Engineer: The target is a bacterial polymerase beta nucleotidyltransferase domain-containing protein: MELDTVTVTQRKEALERELHRIIATLIEQYKPEKIILFGSLATGRMHEWSDIDLLIIKETDKRPLDRPTDIMAMRNYPRIAMDIFIYTPQELAYLMKHGSQFIEEILEQGKVLYEKDNQGVASSSA

The starting design is a 64-residue minibinder with two helices: SEKIKKIIKLISNYLEKSKKLIEIIIKDYEKFKDSSVFPQIFPLELYALASLFKQFIFRLKRIL

Structure prediction before any mutation:
């Protein structure tokens, strides 16, 4: 039955629209260093309950458990299920250096959607 | 009702994700438990699990 294929395609398109919207908002308001999409939307192994999974790299002095609050408080926070995990650049580098299975799986299956240059976006020649 | 269906699906999704994350954390615990890096790595991974729960509660409150 082609209805299941159409339903999953419609879900994917809806999640992609929401993803593009939230990425733009994150870049403008939260100003992360990097955004990585992972999970079912990144791998394409989707079902009707698939959601958005983001690893966000952000310089911050906040305690790890308090970090998502700034994003969850944004007026544009999506009603579609989205899970965010926020690490500092140093924490990401440390997890990668020592072979954290959690980070290795995200980086293996994930897609970098945004990355701030050392000099910013305007220095694309760098 | 549609509210109840949304709640059940939210819980099911959270349980599936938390199970996968717990399995990964257990693998890393066994890998690192006797290592000098354990005190720095393990809390960061536990943070991910706790954050998943906090976000689940946030979504649940928006439905109720």
């Amino acid at each position: 039955m082609e209805l299941d294929t159409v339903t999953v395609t419609q879900r994917k398109e809806a999640l992609e629209r929401e993803l593009h919207r939230i990425i733009a908002t994150l870049i403008e308001q939260y100003k992360p260093e990097k955004i990585i999409l992972f999970g079912s939307l990144a791998t394409g192994r989707m079902h009707e309950w698939s959601d958005i999974d983001l690893l966000i790299i952000k310089e911050t002095d906040k305690r790890p458990l308090d970090r998502p609050t700034d994003i969850m408080a944004m007026r544009n926070y999506p009603r579609i299920a989205m899970d965010i995990f926020i690490y500092t650049p140093q924490e990401l580098a440390y997890l990668m250096k020592h072979g954290s299975q959690f980070i290795e799986e995200i980086l293996e299956q994930g897609k970098v959607l945004y990355e701030k240059d050392n000099q910013g976006v305007a220095s694309s020649s760098a | 009702s549609e509210k109840i269906k949304k709640i059940i699906k939210l819980i099911s999704n959270y349980l599936e994700k938390s199970k996968k994350l717990i399995e990964i954390i257990i693998k890393d615990y066994e890998k690192f438990k006797d290592s000098s890096v354990f005190p720095q790595i393990f809390p960061l991974e536990l943070y991910a699990l706790a954050s998943l729960f906090k976000q689940f509660i946030f979504r649940l409150k928006r439905i109720l």

Where does it sit?

Analyst: It lies across the target's strand from Met82 to Tyr87. Around that are the target's acidic Asp51, Asp53 and Asp83, a loop carrying Arg79 and Ile80, and hydrophobic patches at Leu65 and from Tyr94 to Phe102. Every structure and binding outcome here is computed rather than measured.

Engineer: Does K9L+K31R+A50S+R59F reduce binding to the target?

Analyst: Yes, predicted binding falls sharply. Phe59 lies against the target's Arg79 to Ala81, giving up arginine's salt bridge to Asp83, and Ser50 only grazes target Leu65. Leu9 and Arg31 keep the old contacts. No single mutation can be blamed.

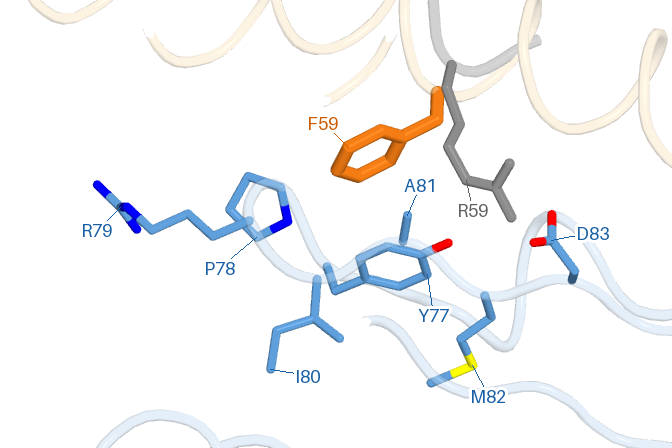
R59F is shown near target Arg79 to Asp83, with the old side chain gray, the new one orange and target residues blue. Throughout, dashed lines are the polar contacts of just the one model drawn; the text goes by what most predictions agree on, which may be fewer bonds.

Engineer: Can the K9E+K17E+L21I+E45Y mutant out-bind the current lead, our starting design?

Analyst: No, it is predicted to fall far short, and it docks differently. Binder Lys17 paired with the target's Asp51, Asp53 and Asp83, which would plausibly repel a glutamate. Glu9, Glu17 and Ile21 make no lasting contact, while Tyr45 stays on target Phe102 but loses the hydrogen bond to Ser100.

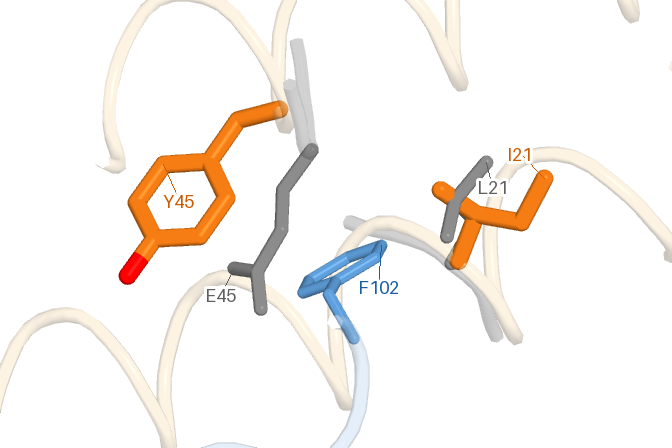
E45Y and L21I are shown by target Phe102, with the old binder laid onto the new pose.

Engineer: Does D28L+E45K+F58L hurt binding?

Analyst: Yes, badly, in the prediction, which finds no reliable placement for the binder. Its Asp28 and Glu45 hydrogen-bonded to the target's Gln101 backbone and Ser100, respectively, and its Phe58 covered target Met72 and Tyr77. What replaces those contacts is unknown.

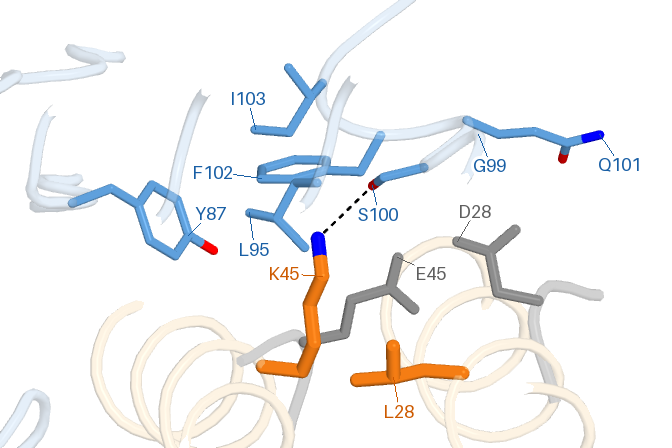
E45K and D28L are shown near target Ser100, Gln101 and Phe102.

Engineer: Does V37I+Y47F+S51V+Q55K weaken binding?

Analyst: Yes, the computed drop is large. Lys55 gains salt bridges to target Asp51 and Asp83, but abandons glutamine's contact with Met72 and hydrogen bond to the Ile84 backbone. Phe47 loses the tyrosine's hydrogen bonds, Val51 reaches target Phe85, and Ile37 keeps valine's contacts. Extra charge pairing apparently cannot compensate.

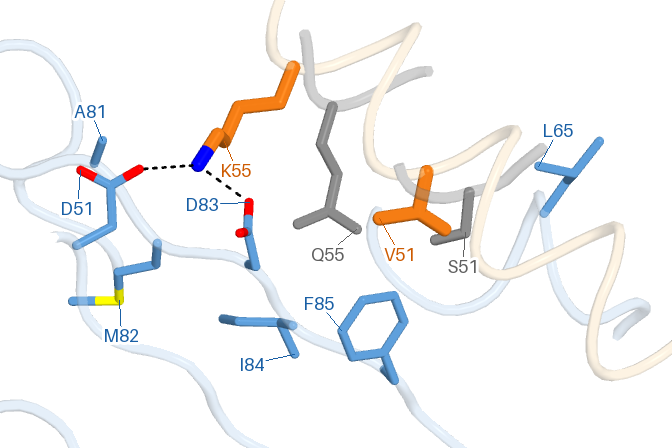
Q55K and S51V are shown near target Asp51, Asp83, Ile84 and Phe85.

Engineer: Can K9Y+Q40N+E45Q+R59K beat the current lead?

Analyst: No, it is a predicted tie, so the lead stays. Lys59 pairs with target Asp51 as well as Asp83, and Tyr9 hydrogen-bonds to target Glu48. The shorter Asn40 loses a hydrogen bond to target Tyr94. Gln45 preserves the bond to target Ser100, suggesting that this position can do without a charge.

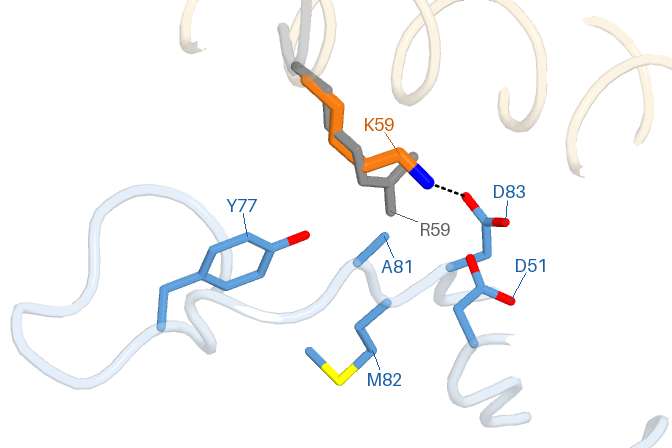
R59K is shown near target Asp51, Ala81 and Asp83.

Engineer: Does K31H+Q40W+Y47E+R59Y harm binding?

Analyst: Yes, modelled binding is plainly worse. Glu47 finds a salt bridge with target Arg63, but loses the ring's packing against Leu65 and Tyr87. Tyr59 gives up the pairing with target Asp83, His31 lets go of Gly99, and Trp40 touches target Tyr94 without a hydrogen bond.

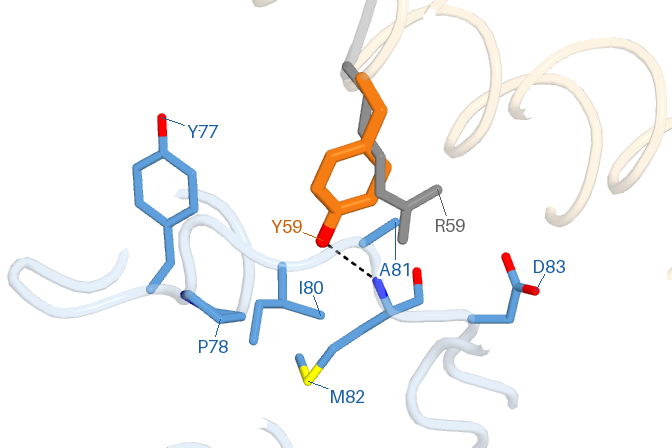
R59Y is shown near target Ala81, Met82 and Asp83.

Engineer: Does I24L+Y47F+R59F reduce binding?

Analyst: No, predicted binding holds, and the lead is unchanged. Leu24 keeps target Phe102 and Glu105, Phe47 still covers target Pro64 and Leu65, and Phe59 again rests along Arg79 to Ala81. So neither the binder's Tyr47 hydroxyl nor its Arg59 salt bridge looks essential, which turns suspicion toward the other mutations in those earlier mutants.

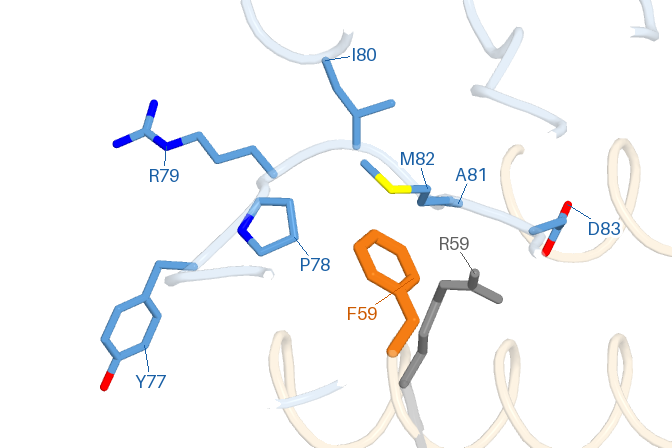
R59F is shown beside target Arg79, Ile80 and Ala81.

Engineer: Can K27R+R59K+R62N outdo the current lead?

Analyst: Yes, it is predicted to bind better and becomes the current lead. Binder Arg62 sat close to target Arg79, positive against positive, whereas neutral Asn62 nestles against it. Lys59 bridges target Asp51 and Asp83, and Arg27 newly reaches Gln101. Binder Phe58 and Ile63 also pick up target Arg79 and Ile80. Relieved repulsion may contribute, though no mutation is isolated.

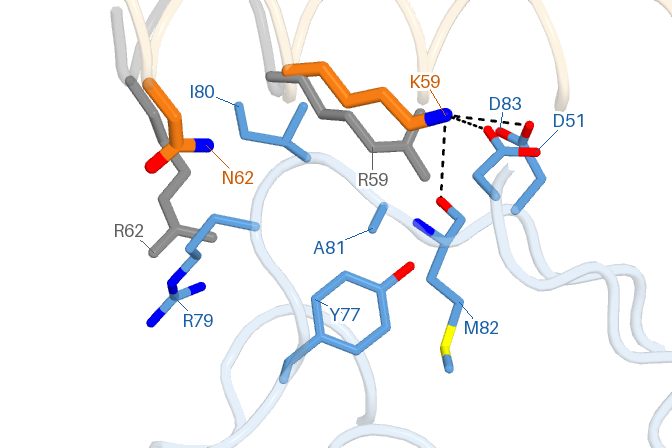
R59K and R62N are shown near target Asp51, Arg79 and Asp83.

Engineer: Does L21A+D28N+L52I hurt binding?

Analyst: Yes, the predicted loss is large. Ala21 is too short to reach target Phe102 as leucine did, and Asn28 loses the hydrogen bond to the target's Gln101 backbone. Ile52 keeps target Phe85 but leaves Asp83. These modest chemical changes probably loosen a close fit.

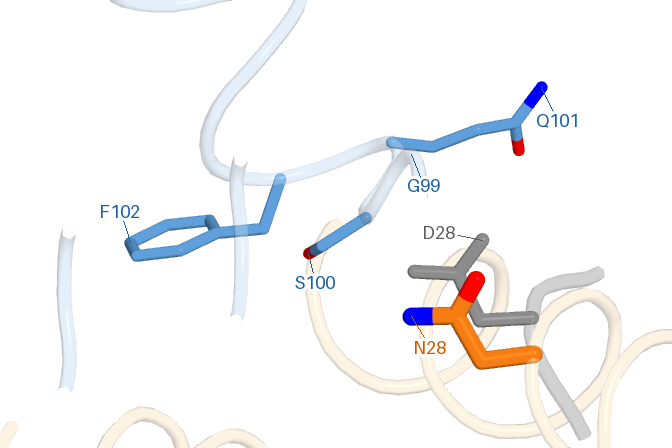
D28N is shown near target Ser100 and Gln101.

Engineer: Does Q40V+L52Y+Q55T+K59L lower binding?

Analyst: Yes, steeply, by the computation. Thr55 hydrogen-bonds to target Met82 and Asp83, but loses glutamine's hold on Met72 and Ile84. Leu59 drops the salt bridges and touches only target Ala81. Val40 meets target Tyr94, and Tyr52 keeps leucine's partners, although its bulk may fit less well.

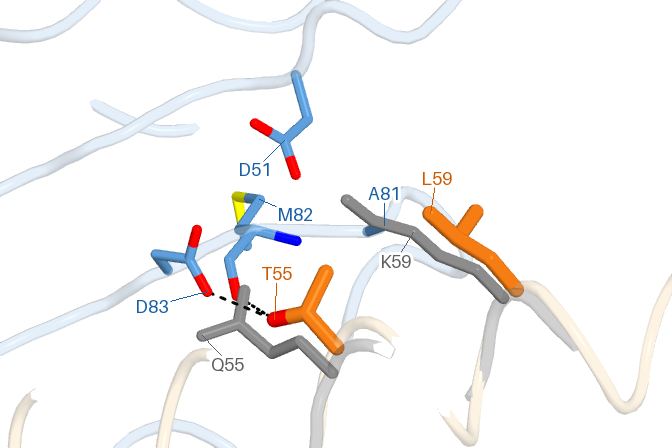
Q55T and K59L are shown near target Asp51, Met82 and Asp83, with the old binder laid onto the new pose.

Engineer: Can K17P+Y47G+K59R+I63N out-bind the current lead?

Analyst: No, it is expected to bind far worse. Pro17 forfeits lysine's salt bridges to the target's aspartates, and Gly47 leaves target Pro64 and Leu65 almost uncovered. Proline and glycine also tend to destabilize helices. Arg59 keeps the pairing with target Asp51 but not Asp83, and Asn63 releases Ile80.

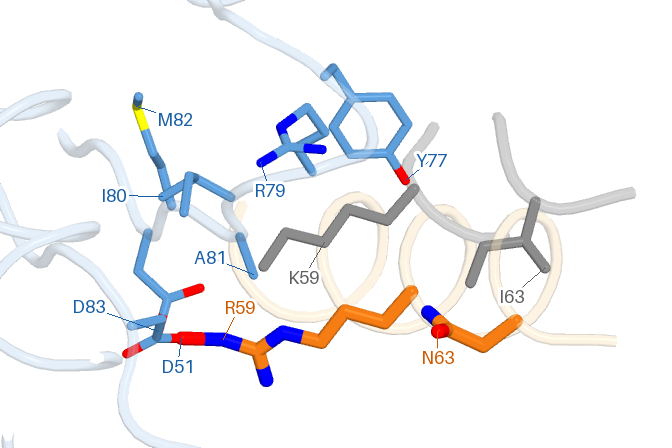
K59R and I63N are shown near target Asp51, Ile80 and Asp83.

Engineer: Does E16R+L44D+Y47R+A48L impair binding?

Analyst: Yes, predicted binding is much weaker, and the binder shifts position. Asp44 puts a charge where leucine lay against target Tyr87, Glu91 and Leu95. Leu48 adds bulk at target Phe85 and Phe102, perhaps too much. Arg47 leaves target Pro64 and Leu65 for the strand, and Arg16 ends up near the target's similarly charged Arg45.

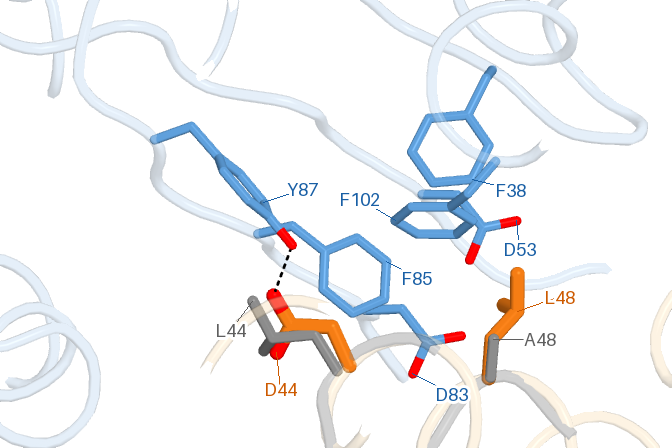
L44D and A48L are shown near target Phe85, Tyr87 and Phe102, with the old binder laid onto the new pose.

Engineer: Does K9L+F32L+Q40I+I41V reduce binding?

Analyst: No, modelled binding holds and the lead stays. Leu32 and Val41 both pull back from target His98, but Val41 keeps Tyr94 and Leu95. Ile40 settles against target Tyr94, and Leu9 against Glu48 and Trp49. The His98 edge seems to accept smaller hydrophobic side chains.

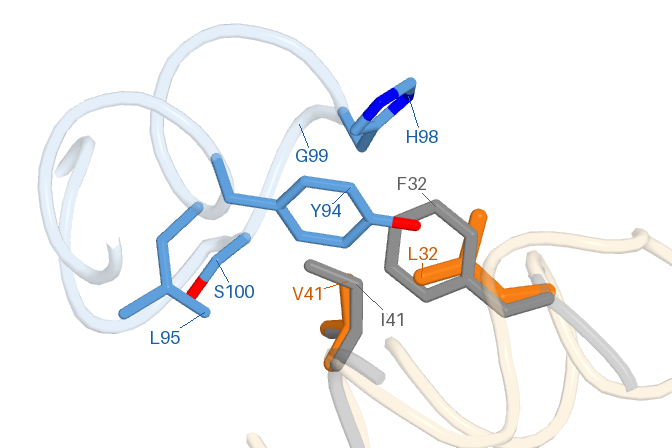
I41V and F32L are shown near target Tyr94, Leu95 and His98.

Engineer: Can I24S+F32A+L44A+K59Q surpass the current lead?

Analyst: No, the prediction puts it far behind. Ser24 loses target Phe102, Ala32 loses His98, and Ala44 keeps its backbone hydrogen bond to target Tyr87 but packs only against Leu95. Gln59 forms no salt bridge. Stripping this much hydrophobic contact at once is a likely cause.

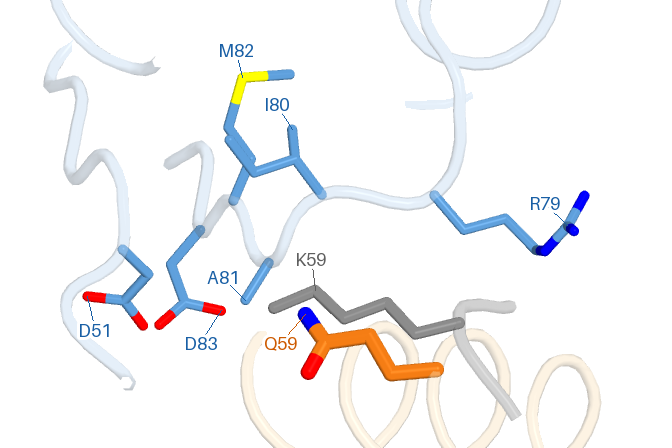
K59Q is shown near target Asp51, Ala81 and Asp83.

Engineer: Does K6E+L10V+V37A+S51A hurt binding?

Analyst: No, it is predicted to help, and this becomes the current lead. Glu6 touches target Ile80, where lysine had no lasting contact, and Val10 just brushes it. Ala37 keeps target His98, and Ala51 remains marginal. Binder Ser12 gains target Trp49, while binder Lys9 gains Glu48 but nears the positive Arg11. These small shifts don't clearly explain the gain, though alanine's preference for helices may help at position 51.

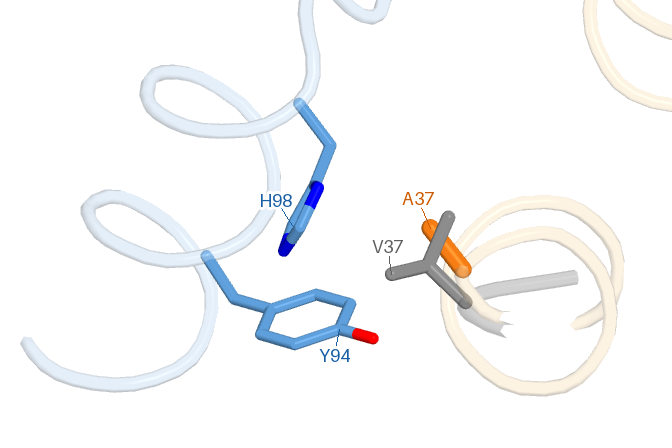
V37A is shown near target Tyr94 and His98.

Engineer: Does K17R+L44Q+Q55N weaken binding?

Analyst: Yes, greatly, in the prediction. Arg17 preserves the salt bridges to target Asp53 and Asp83. However, polar Gln44 loses side-chain packing with target Tyr87, and the shorter Asn55 keeps the hydrogen bond to target Ile84 but no longer reaches Met72. Lost packing looks the likelier explanation.

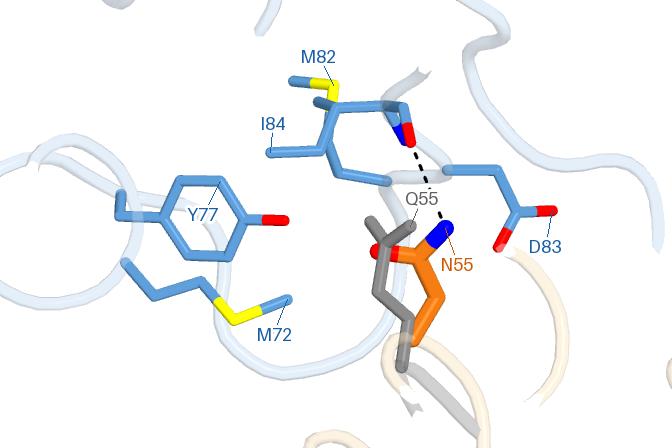
Q55N is shown near target Met72, Asp83 and Ile84.

Engineer: Can N13S+R27K+F32L+I41V beat the current lead?

Analyst: No, they tie in the prediction, so the lead stands. Ser13 hydrogen-bonds to target Asp51 in place of the Trp49 backbone. Lys27 and Leu32 only skim target Gln101 and His98, while Val41 keeps isoleucine's partners. Binder Arg27 therefore looks dispensable in this setting.

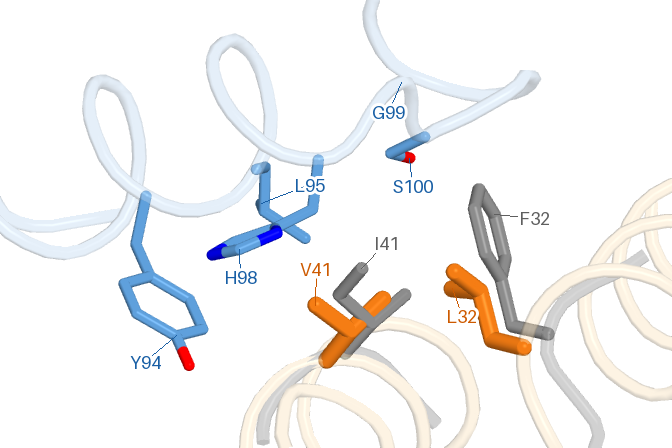
I41V and F32L are shown beside target Tyr94, Leu95, His98 and Gly99.

Engineer: Does E6R+A37L+F58L harm binding?

Analyst: Yes, computed binding drops heavily. Leu58 keeps target Met72 but loses Tyr77 and Arg79, which the aromatic ring reached. Arg6 loses target Ile80, while Leu37 still meets His98. Both mutants carrying F58L fare very poorly, which suggests the ring matters without isolating it.

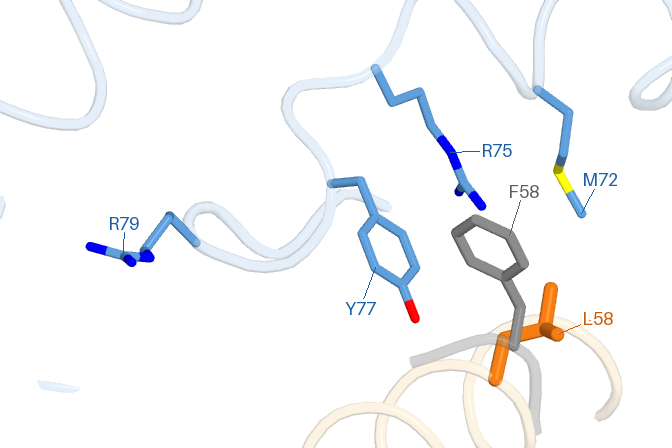
F58L is shown near target Met72, Tyr77 and Arg79.

Engineer: Does E6K+R27K+K54P+N62R reduce binding?

Analyst: Yes, the expected reduction is large. Pro54 loses lysine's hydrogen bond to the target's Leu65 backbone and may distort the second helix. Arg62 brings back a positive charge beside target Arg79, Lys6 leaves Ile80, and Lys27 hardly reaches Gln101.

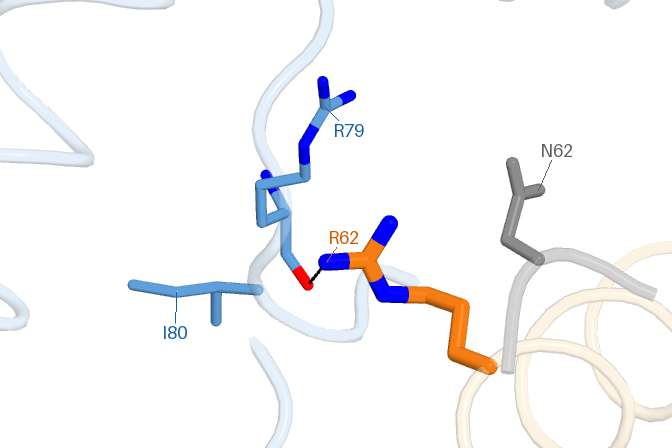
N62R is shown near target Arg79 and Ile80.

Engineer: Which design comes out best overall?

Analyst: The current lead, carrying K27R+R59K+R62N and then K6E+L10V+V37A+S51A. It is predicted to bind better than the start, with a confidently modelled interface: SEKIKEIIKVISNYLEKSKKLIEIIIRDYEKFKDSSAFPQIFPLELYALAALFKQFIFKLKNIL

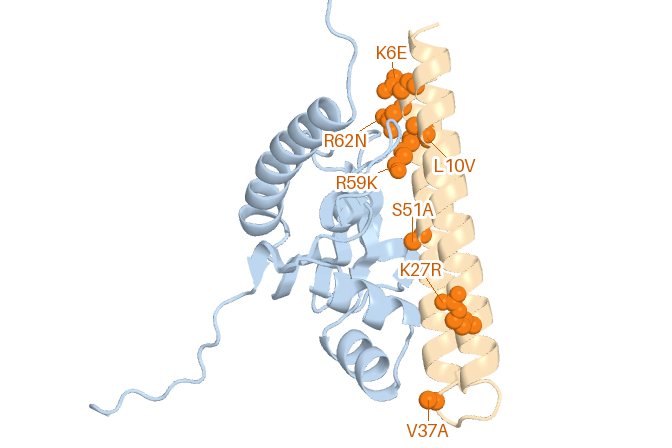
The final complex is shown with the target pale blue, the binder pale orange and side chains that differ from the start as orange spheres.

Engineer: What does this target want from a binder?

Analyst: Mutations always come in groups, so each preference is an inference. The predictions favor a hydrophobic face: binder Leu21, isoleucine or leucine at 24, and a small Ala48 against target Phe102, with Leu52 at target Phe85 and Leu44 at target Tyr87 and Leu95. They favor aromatic rings at binder position 47, over target Pro64 and Leu65, and at 58, by target Met72 and Tyr77.

Among polar binder residues, they favor a positive side chain at 17 facing the target's aspartates, and Gln55 spanning target Met72 and Ile84. Binder Asp28 and glutamate or glutamine at 45 suit the target's Ser100 and Gln101. Both improved leads carry Lys59 and a neutral Asn62, though phenylalanine can be tolerated at 59. Binder positions 9, 40 and 41 are more forgiving.

The predictions disfavor shrinking the central hydrophobic side chains, polar residues at binder position 44, proline or glycine within the helices, and like charges facing the target's aspartates or its Arg79.